# Reading an antibody interface with a Tlp homolog

The target, a Tlp homolog from Bacillota: MPRNDGNKNKFEDLKKLELTLKNIHKNEEFLEENSEELSAHQIKDVKSKLASKKKHLEETDGTIK

The starting antibody Fv: VH: QVQLQESGPGLVQPSQSLSITCTVSGFSLTSYSVHWVRQSPGKGLEWLGVIRSNGKTKYNAAFISRLSISKDNSKSQVFFKMNSLQTNDTAIYFCVRVYRGDSYDDYWGQGTLVTVSA VL: DVLMTQTPLSLPVSLGDQASISCRSSQTPKPYFIDVTVEWYLQKPGQSPKLLIYKNSNRESGVPDRFSGSGSGTDFTLKISRVEAADLGVYYCFQLFNSRLTFGGGTKLEIK

Modelled complex:
């Protein structure tokens, strides 16, 4: 089935998945390198946002299939 | 009580190296980062670099080619070495503990004046 | 490079005046999930800087309530509602982000 809107939607979903992965990795590296300069509340907030993004990633990955 | 105290040479000639020792007390270098900052009339406060609790360093890009920070945890000492000094490196040099854990505890040494003069 | 722009550089006042100092950072938090905040220091002659305000708006212990900090994102303000002689000196904003310190150029609060 060449050239339909389904292929464009999958490409856009893959781009979204890549951006989410990059943001997760950036914030994991940030925590690893900077945690001694962060409060416990800040670390908890970043970890909570990481968990939320990872759940979104799993939902997006399942949708692409 | 948390204290940091810098000990440096005072006067340095151009092209020579600067070595400053920061002696700390009241805390362990295995638990806190120590930053180096200088203050000059022309540039105000400048961040130079940091050595973290695990010994890893980061440097200001303007200084990375001539600056080295190290420490001896057992002696509670942080070492600052900067090569190829010029007259515009004349400044008061500080070691600083910046902590953002459960409290915001910033401790500055009293500073050591380094004059670079031919 | 991150730049902190602090204005004014010199602020002459009469005792009892209101003073306002501005700080703008070129550092935004994206893509990081953490908020970026500023601290305010006061440095008196011959002394090291002392913490005055942390996390944009929180006063350090012992700091009078005539000092107030505000702002978010990249724009931050320190206000002194009624300047007293003990408030004279040089004020700095600074940020700690990604293990780096960035300082504003300073504001000298002085008598007219």
């Amino acid at each position: 089935m060449p050239r339909n809107d389904g292929n464009k939607n999958k490409f856009e979903d893959l781009k979204k998945l890549e951006l989410t992965l990059k943001n997760i990795h950036k914030n994991e590296e940030f925590l690893e390198e900077n945690s001694e300069e962060l409060s416990a509340h800040q670390i908890k907030d970043v970890k909570s946002k990481l968990a939320s993004k990872k759940k979104h990633l799993e939902e997006t990955d399942g949708t692409i299939k | 009580q948390v204290q940091l105290q810098e000990s440096g040479p005072g006067l340095v000639q151009p092209s020579q190296s600067l070595s400053i020792t920061c002696t700390v007390s009241g805390f362990s270098l295995t638990s806190y980062s120590v930053h180096w900052v200088r203050q000059s009339p022309g540039k105000g406060l400048e961040w130079l670099g940091v050595i973290r609790s695990n010994g890893k360093t980061k440097y200001n890009a303007a200084f990375i080619s001539r600056l080295s920070i190290s420490k001896d945890n057992s002696k509670s000492q942080v070492f600052f070495k900067m090569n190829s000094l010029q007259t515009n490196d004349t400044a008061i040099y500080f070691c600083v503990r910046v902590y953002r854990g459960d409290s915001y505890d910033d401790y500055w040494g009293q500073g050591t004046l380094v004059t670079v003069s031919a | 490079d991150v730049l902190m722009t602090q204005t004014p550089l010199s602020l002459p006042v009469s005792l009892g005046d209101q003073a306002s100092i501005s700080c703008r950072s070129s550092q935004t938090p994206k893509p990081y999930f953490i908020d970026v905040t500023v601290e305010w220091y006061l440095q008196k002659p011959g002394q090291s800087p002392k913490l005055l305000i942390y996390k944009n708006s929180n006063r350090e212990s012992g700091v009078p309530d005539r000092f107030s900090g505000s702002g978010s994102g990249t724009d931050f303000t320190l206000k002194i509602s009624r300047v007293e002689a003990a408030d004279l000196g040089v004020y700095y904003c600074f940020q700690l982000f990604n293990s780096r310190l960035t300082f504003g150029g300073g504001t000298k609060l002085e008598i007219k």

Binder residues are labelled HC (heavy chain) or LC (light chain) and numbered sequentially along each chain, not by an antibody scheme. Residues without a chain label belong to the target.

The site spans two helical stretches and the loop between them. One part is acidic, with Glu33, Glu36 and Glu37 lying near Asn34. It faces HC Ser33, His35, Arg52, Ser53 and Lys58, along with part of CDR-L3. The other offers Phe30, Leu38, Val46, Leu50 and several lysines, and it meets CDR-L1.

All structures and binding effects here are computed rather than measured, and they may be mistaken. Each candidate is built from the best design so far, called the reference, and compared with it.

## LC L96F

Problem: Where does LC L96F stand relative to the reference in predicted binding?

Solution: Level with it. LC Leu96, in CDR-L3, rests against Glu37, and phenylalanine does the same, while HC Arg52 loses its packing with Glu33. A larger nonpolar group seems to offer a glutamate little. The reference stays.

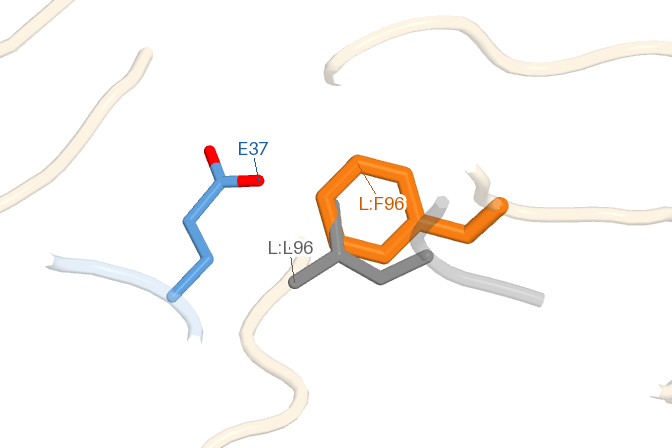
LC L96F beside target Glu37, with the old side chain gray, the new one orange and target residues blue. In every panel, a dashed line is a polar contact in that particular model; the text follows the consensus of the predictions, so the two can differ.

## LC Y32W, F33L, I34Y and F97W

Problem: Are LC Y32W, F33L, I34Y and F97W together bad news for binding?

Solution: Yes, predicted binding suffers badly, and the edits are dropped. In the reference, LC Tyr32, Ile34 and Phe97 surround Phe30, while LC Phe33 lies against Asn27, Val46, Lys49, Leu50 and Lys53. The candidate has no reliable pose. Its replacements are all fairly hydrophobic, so shape probably matters too, but no single edit can be blamed.

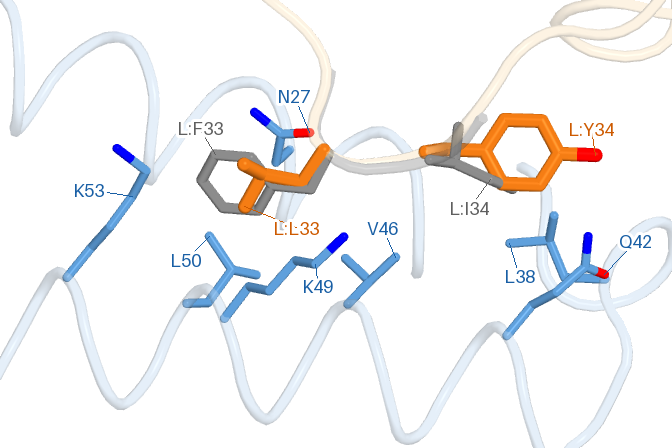
LC F33L and I34Y with target Asn27, Leu38, Gln42, Val46, Lys49, Leu50 and Lys53.

## HC R52K and R100Y, LC F33G and I34P

Problem: Will HC R52K and R100Y, with LC F33G and I34P, let the binder engage more strongly?

Solution: No, less strongly by prediction, so the reference stands. HC Arg52 hydrogen-bonds to the Glu33 backbone, HC Arg100 only grazes the target, and LC Phe33 and Ile34 provide broad packing. Glycine removes a ring and proline constrains the loop, either of which could hurt. The new pose is too uncertain to tell.

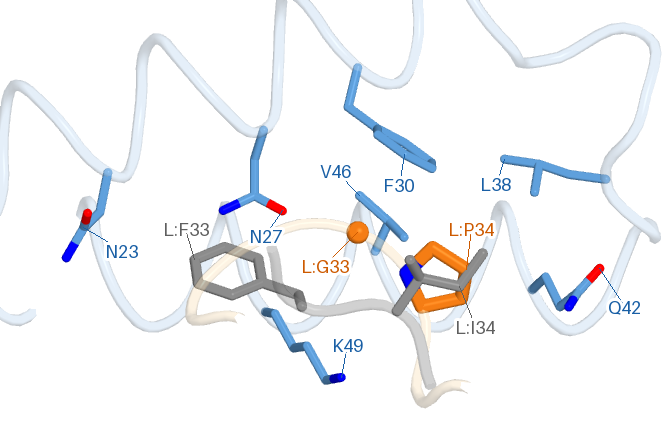
LC F33G and I34P with target Asn23, Asn27, Phe30, Leu38, Gln42, Val46 and Lys49.

## LC Y32T and N98V

Problem: Given LC Y32T and N98V, would the binder hold on more firmly?

Solution: No, it is expected to hold far less firmly, and neither edit is kept. LC Tyr32 covers Lys26 and Phe30, and LC Asn98 touches Phe30 while hydrogen-bonding to Asn34. Threonine lacks the ring and valine lacks the amide. With no dependable pose, both remain suspects.

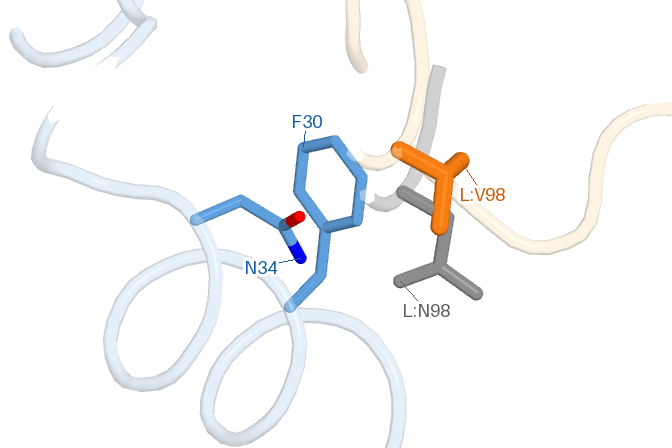
LC N98V with target Phe30 and Asn34.

## HC S33K and LC S99T

Problem: Where do HC S33K and LC S99T place the candidate?

Solution: Level with the reference in predicted binding, so nothing changes. In CDR-H1, lysine trades serine's hydrogen bond to Glu36 for packing and a salt bridge with Glu37. LC Thr99 keeps the backbone bond to Asn34 but loses serine's side-chain bonds to Asn34 and Glu37. HC Ser53 also loses its backbone bond to Glu36. Gains and losses may cancel.

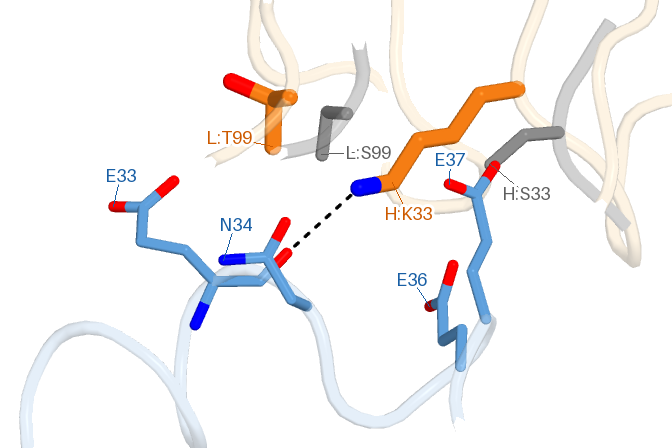
LC S99T and HC S33K with target Glu33, Asn34, Glu36 and Glu37.

## HC S53Q and LC F97Y

Problem: Do HC S53Q and LC F97Y spell trouble for binding?

Solution: Yes, computed binding falls steeply, and the pair is set aside. HC Ser53, in CDR-H2, holds Glu36 through both backbone and side chain, and LC Phe97 lies against Phe30. Glutamine may be too long, or tyrosine's hydroxyl may fit poorly. No trustworthy pose emerges to separate these ideas.

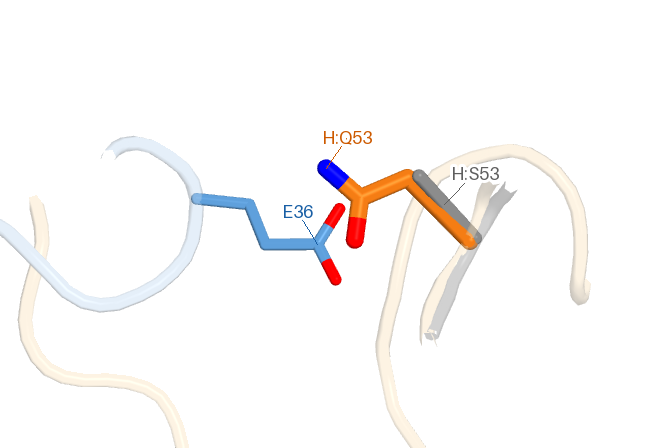
HC S53Q near target Glu36, with the candidate laid onto the reference's pose.

## LC S99E

Problem: Will LC S99E strengthen the binder's engagement?

Solution: No, it is predicted to weaken it, and the edit is dropped. LC Ser99 hydrogen-bonds to Asn34 and Glu37. Glutamate loses those bonds and puts a negative charge close to Glu37. Repulsion is a likely contributor at such an acidic patch.

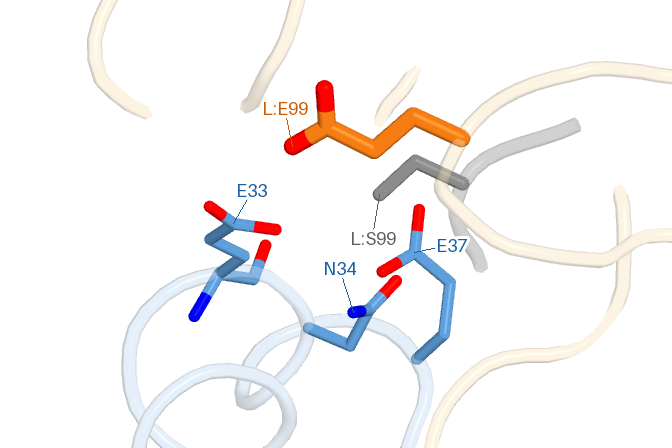
LC S99E with target Glu33, Asn34 and Glu37.

## HC D102I and LC F33N

Problem: With HC D102I and LC F33N, would the grip be firmer?

Solution: No, the modelled grip is much weaker, and the reference stays. HC Asp102, in CDR-H3, has no steady target contact at this stage, whereas LC Phe33 packs widely. Putting a small polar amide against Val46 and Leu50 is the likelier cause, but the edits come together and the resulting pose is unreliable.

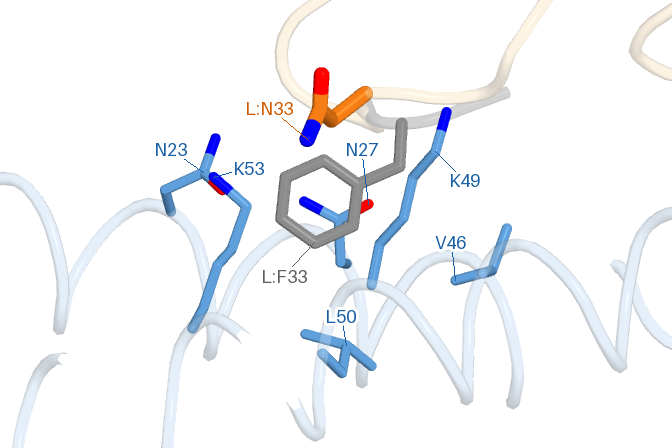
LC F33N with target Asn23, Asn27, Val46, Lys49, Leu50 and Lys53.

## HC S33R and LC S99G

Problem: How does a candidate with HC S33R and LC S99G compare?

Solution: It is predicted to be ahead, and it becomes the reference. Where HC Ser33 hydrogen-bonds to Glu36, arginine packs against and forms salt bridges with both Glu36 and Glu37, and also bonds to the Glu33 backbone. LC Gly99 gives up serine's side-chain bonds but keeps the backbone bond to Asn34. Arginine suits the acidic loop, though this comparison cannot divide the credit.

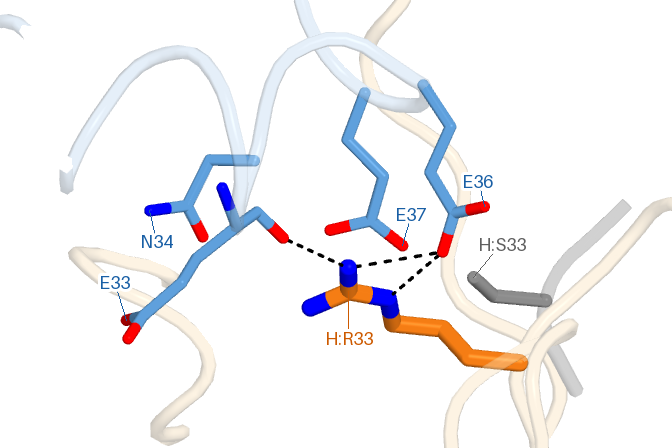
HC S33R with target Glu33, Asn34, Glu36 and Glu37.

## HC R33S

Problem: Is reversing one of those edits, with HC R33S, bad news?

Solution: No, the prediction is neutral. Serine returns to its hydrogen bond with Glu36, and HC Tyr99 loses its packing on Glu37. Meanwhile HC Arg52 gains a bond to Asn34 and a salt bridge with Glu37, perhaps compensating. Since the advantage survives without HC Arg33, LC S99G probably supplies much of it. The reference keeps both edits.

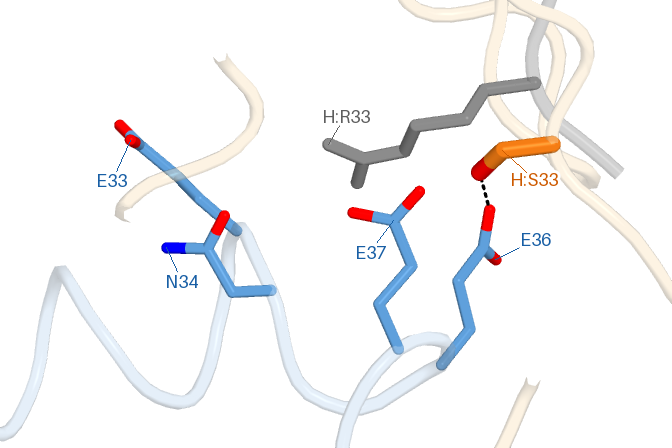
HC R33S with target Glu33, Asn34, Glu36 and Glu37.

## HC K58R and LC N98G

Problem: Will HC K58R and LC N98G make for stronger engagement?

Solution: No, weaker engagement is predicted, and neither is kept. HC Arg58 preserves lysine's salt bridge with Glu33. LC Gly98, however, hardly reaches Phe30 or Asn34, both of which asparagine engages, and HC Arg52 loses its bond to the Glu33 backbone. The contacts point toward the missing asparagine, without isolating it.

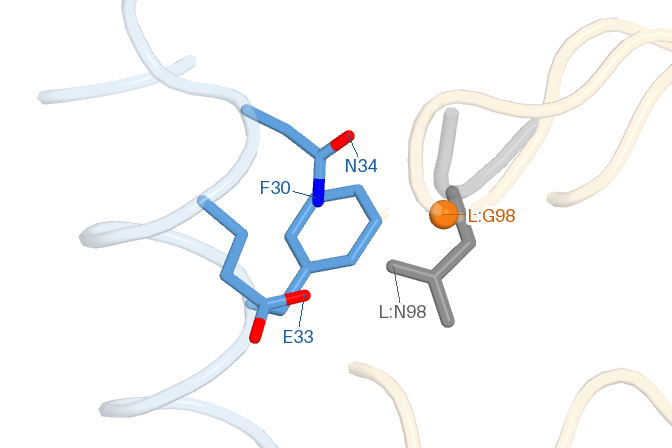
LC N98G with target Phe30, Glu33 and Asn34.

## LC L96Y

Problem: Would the binder hold on more firmly with LC L96Y?

Solution: No, about as firmly in the model, so leucine stays. LC Leu96 now only brushes Glu37, whereas tyrosine packs against it and adds a hydrogen bond. HC Arg33 loses its packing on Glu36. A new hydrogen bond need not bring a net gain.

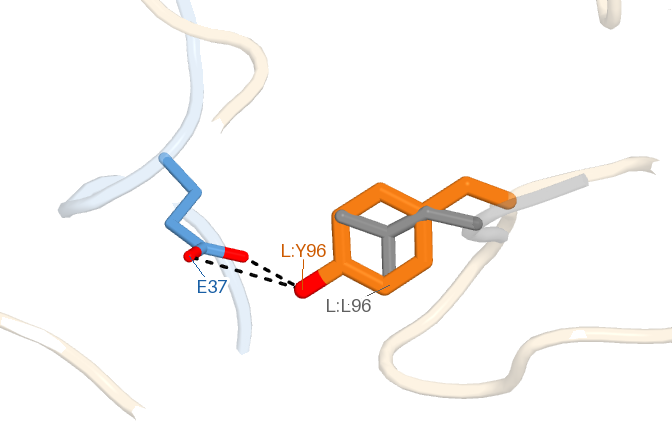
LC L96Y beside target Glu37.

## LC P29Q

Problem: Where does LC P29Q stand against the reference?

Solution: Ahead in predicted binding, and the edit is carried forward. Neither proline nor glutamine at this CDR-L1 position touches the target steadily, so contacts do not explain the gain. Removing proline may let the loop present its nearby aromatic residues more favorably.

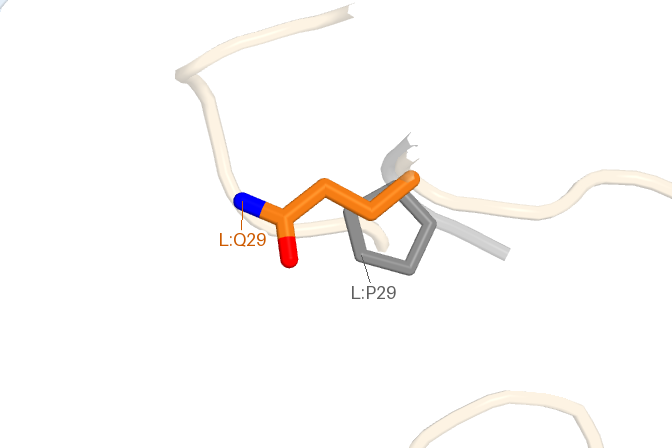
LC P29Q, with no target residue close enough to be drawn.

## LC Y32D

Problem: Is LC Y32D bad news for binding?

Solution: Yes, predicted binding drops sharply, and tyrosine stays. The ring of LC Tyr32 lies against Lys26 and Phe30. Aspartate might seem a partner for the lysine, but the candidate finds no convincing pose. A short, charged side chain probably cannot replace that packing surface.

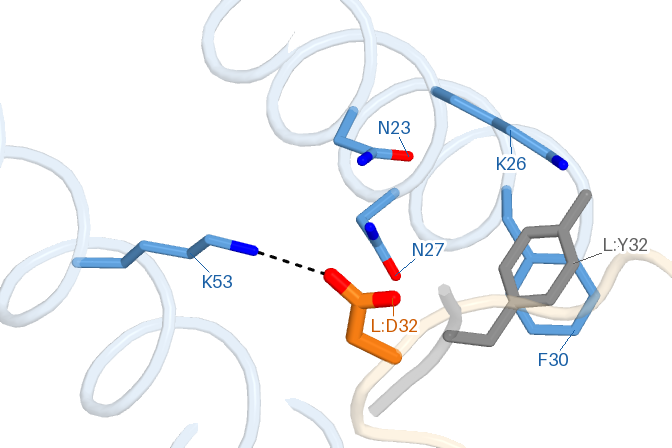
LC Y32D with target Asn23, Lys26, Asn27, Phe30 and Lys53.

## HC Y99K and S103Y, LC D35T and V36P

Problem: Will HC Y99K and S103Y, with LC D35T and V36P, let the binder engage more strongly?

Solution: Yes, more strongly by prediction, and all four enter the reference. In CDR-H3, HC Tyr99's packing on Glu37 gives way to a hydrogen bond from lysine to the Glu36 backbone. HC Arg100 gains a backbone bond to Glu37. The other three positions make no steady target contact before or after, though they may influence loop shape. The credit belongs to the set.

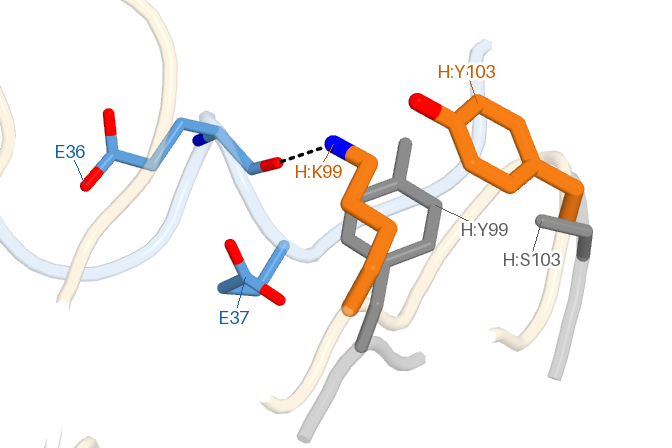
HC Y99K and S103Y with target Glu36 and Glu37.

## LC Y32Q

Problem: Given LC Y32Q, would the hold be firmer?

Solution: No, it is computed to be far looser, and the edit is dropped. The reference packs LC Tyr32 against Lys26 and Phe30, while the glutamine candidate has no reliable pose. Glutamine is neutral and longer than aspartate, yet also fares poorly. That suggests the lost ring matters, beyond any effect of charge.

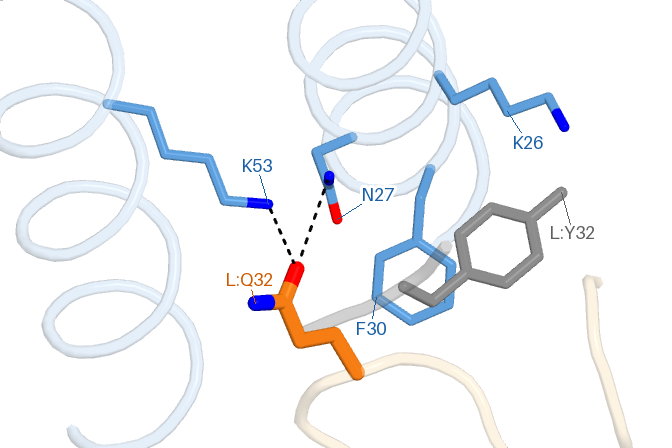
LC Y32Q with target Lys26, Asn27, Phe30 and Lys53.

## HC K99H

Problem: Where does HC K99H leave the binder?

Solution: Level with the reference in predicted binding, so lysine stays. Histidine exchanges the hydrogen bond to the Glu36 backbone for one to Glu37. Either donor seems adequate here, and a full positive charge may be unnecessary.

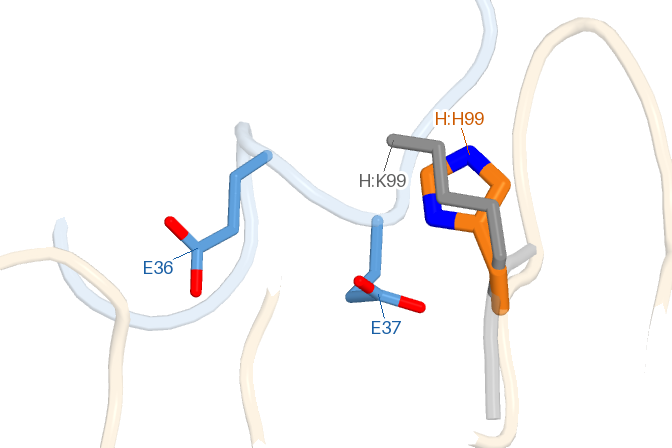
HC K99H with target Glu36 and Glu37.

## LC F33Y

Problem: Does LC F33Y harm binding?

Solution: No, the predicted effect is neutral, and phenylalanine stays. Tyrosine keeps the backbone bond to Asn27 and the packing on Asn27, Val46, Lys49 and Leu50. Contact with Lys53 is lost, as are the salt bridges from HC Arg52 and Lys56 to Glu32. Keeping the ring appears to preserve the essential fit.

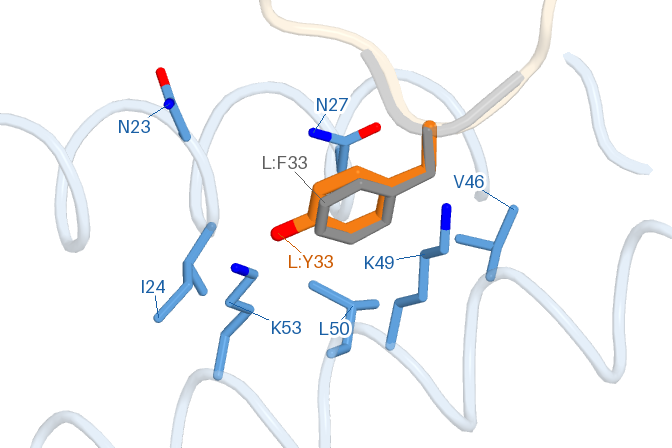
LC F33Y with target Asn23, Ile24, Asn27, Val46, Lys49, Leu50 and Lys53.

## The overall best design

The best design carries HC S33R, Y99K and S103Y with LC P29Q, D35T, V36P and S99G. It is predicted to bind far better than the start, and its interface is modelled with confidence.

Its sequence: VH: QVQLQESGPGLVQPSQSLSITCTVSGFSLTSYRVHWVRQSPGKGLEWLGVIRSNGKTKYNAAFISRLSISKDNSKSQVFFKMNSLQTNDTAIYFCVRVKRGDYYDDYWGQGTLVTVSA VL: DVLMTQTPLSLPVSLGDQASISCRSSQTQKPYFITPTVEWYLQKPGQSPKLLIYKNSNRESGVPDRFSGSGSGTDFTLKISRVEAADLGVYYCFQLFNGRLTFGGGTKLEIK

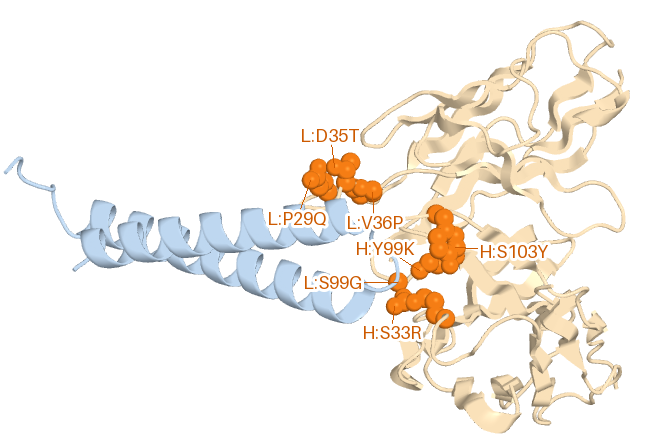
The whole final complex, with the target pale blue, the binder pale orange and side chains that differ from the start as orange spheres.

## What this target wants

On the helical surface, the predictions favor closely fitted aromatic and nonpolar side chains. LC Tyr32 covers Lys26 and Phe30, and LC position 33 suits phenylalanine or tyrosine against Val46 and Leu50. LC Pro31, Ile34 and Phe97 complete the packing, while LC Asn98 links Phe30 and Asn34.

At the acidic patch, they favor hydrogen-bond donors and positive charges. HC Arg52, Lys56 and Lys58 meet Glu32 and Glu33, and HC Ser53 holds Glu36. HC position 33 accepts arginine or serine, and HC position 99 accepts lysine or histidine. Glycine appears to suit LC position 99, and glutamine is preferred to proline at LC position 29, away from the contacts.

The predictions argue against an acid at LC position 99 and against aspartate or glutamine in place of LC Tyr32. Removing the ring at LC position 33 or the amide at LC position 98 also looks risky, although that evidence comes only from combined edits. Extra contacts with Glu37 do not by themselves ensure better predicted binding.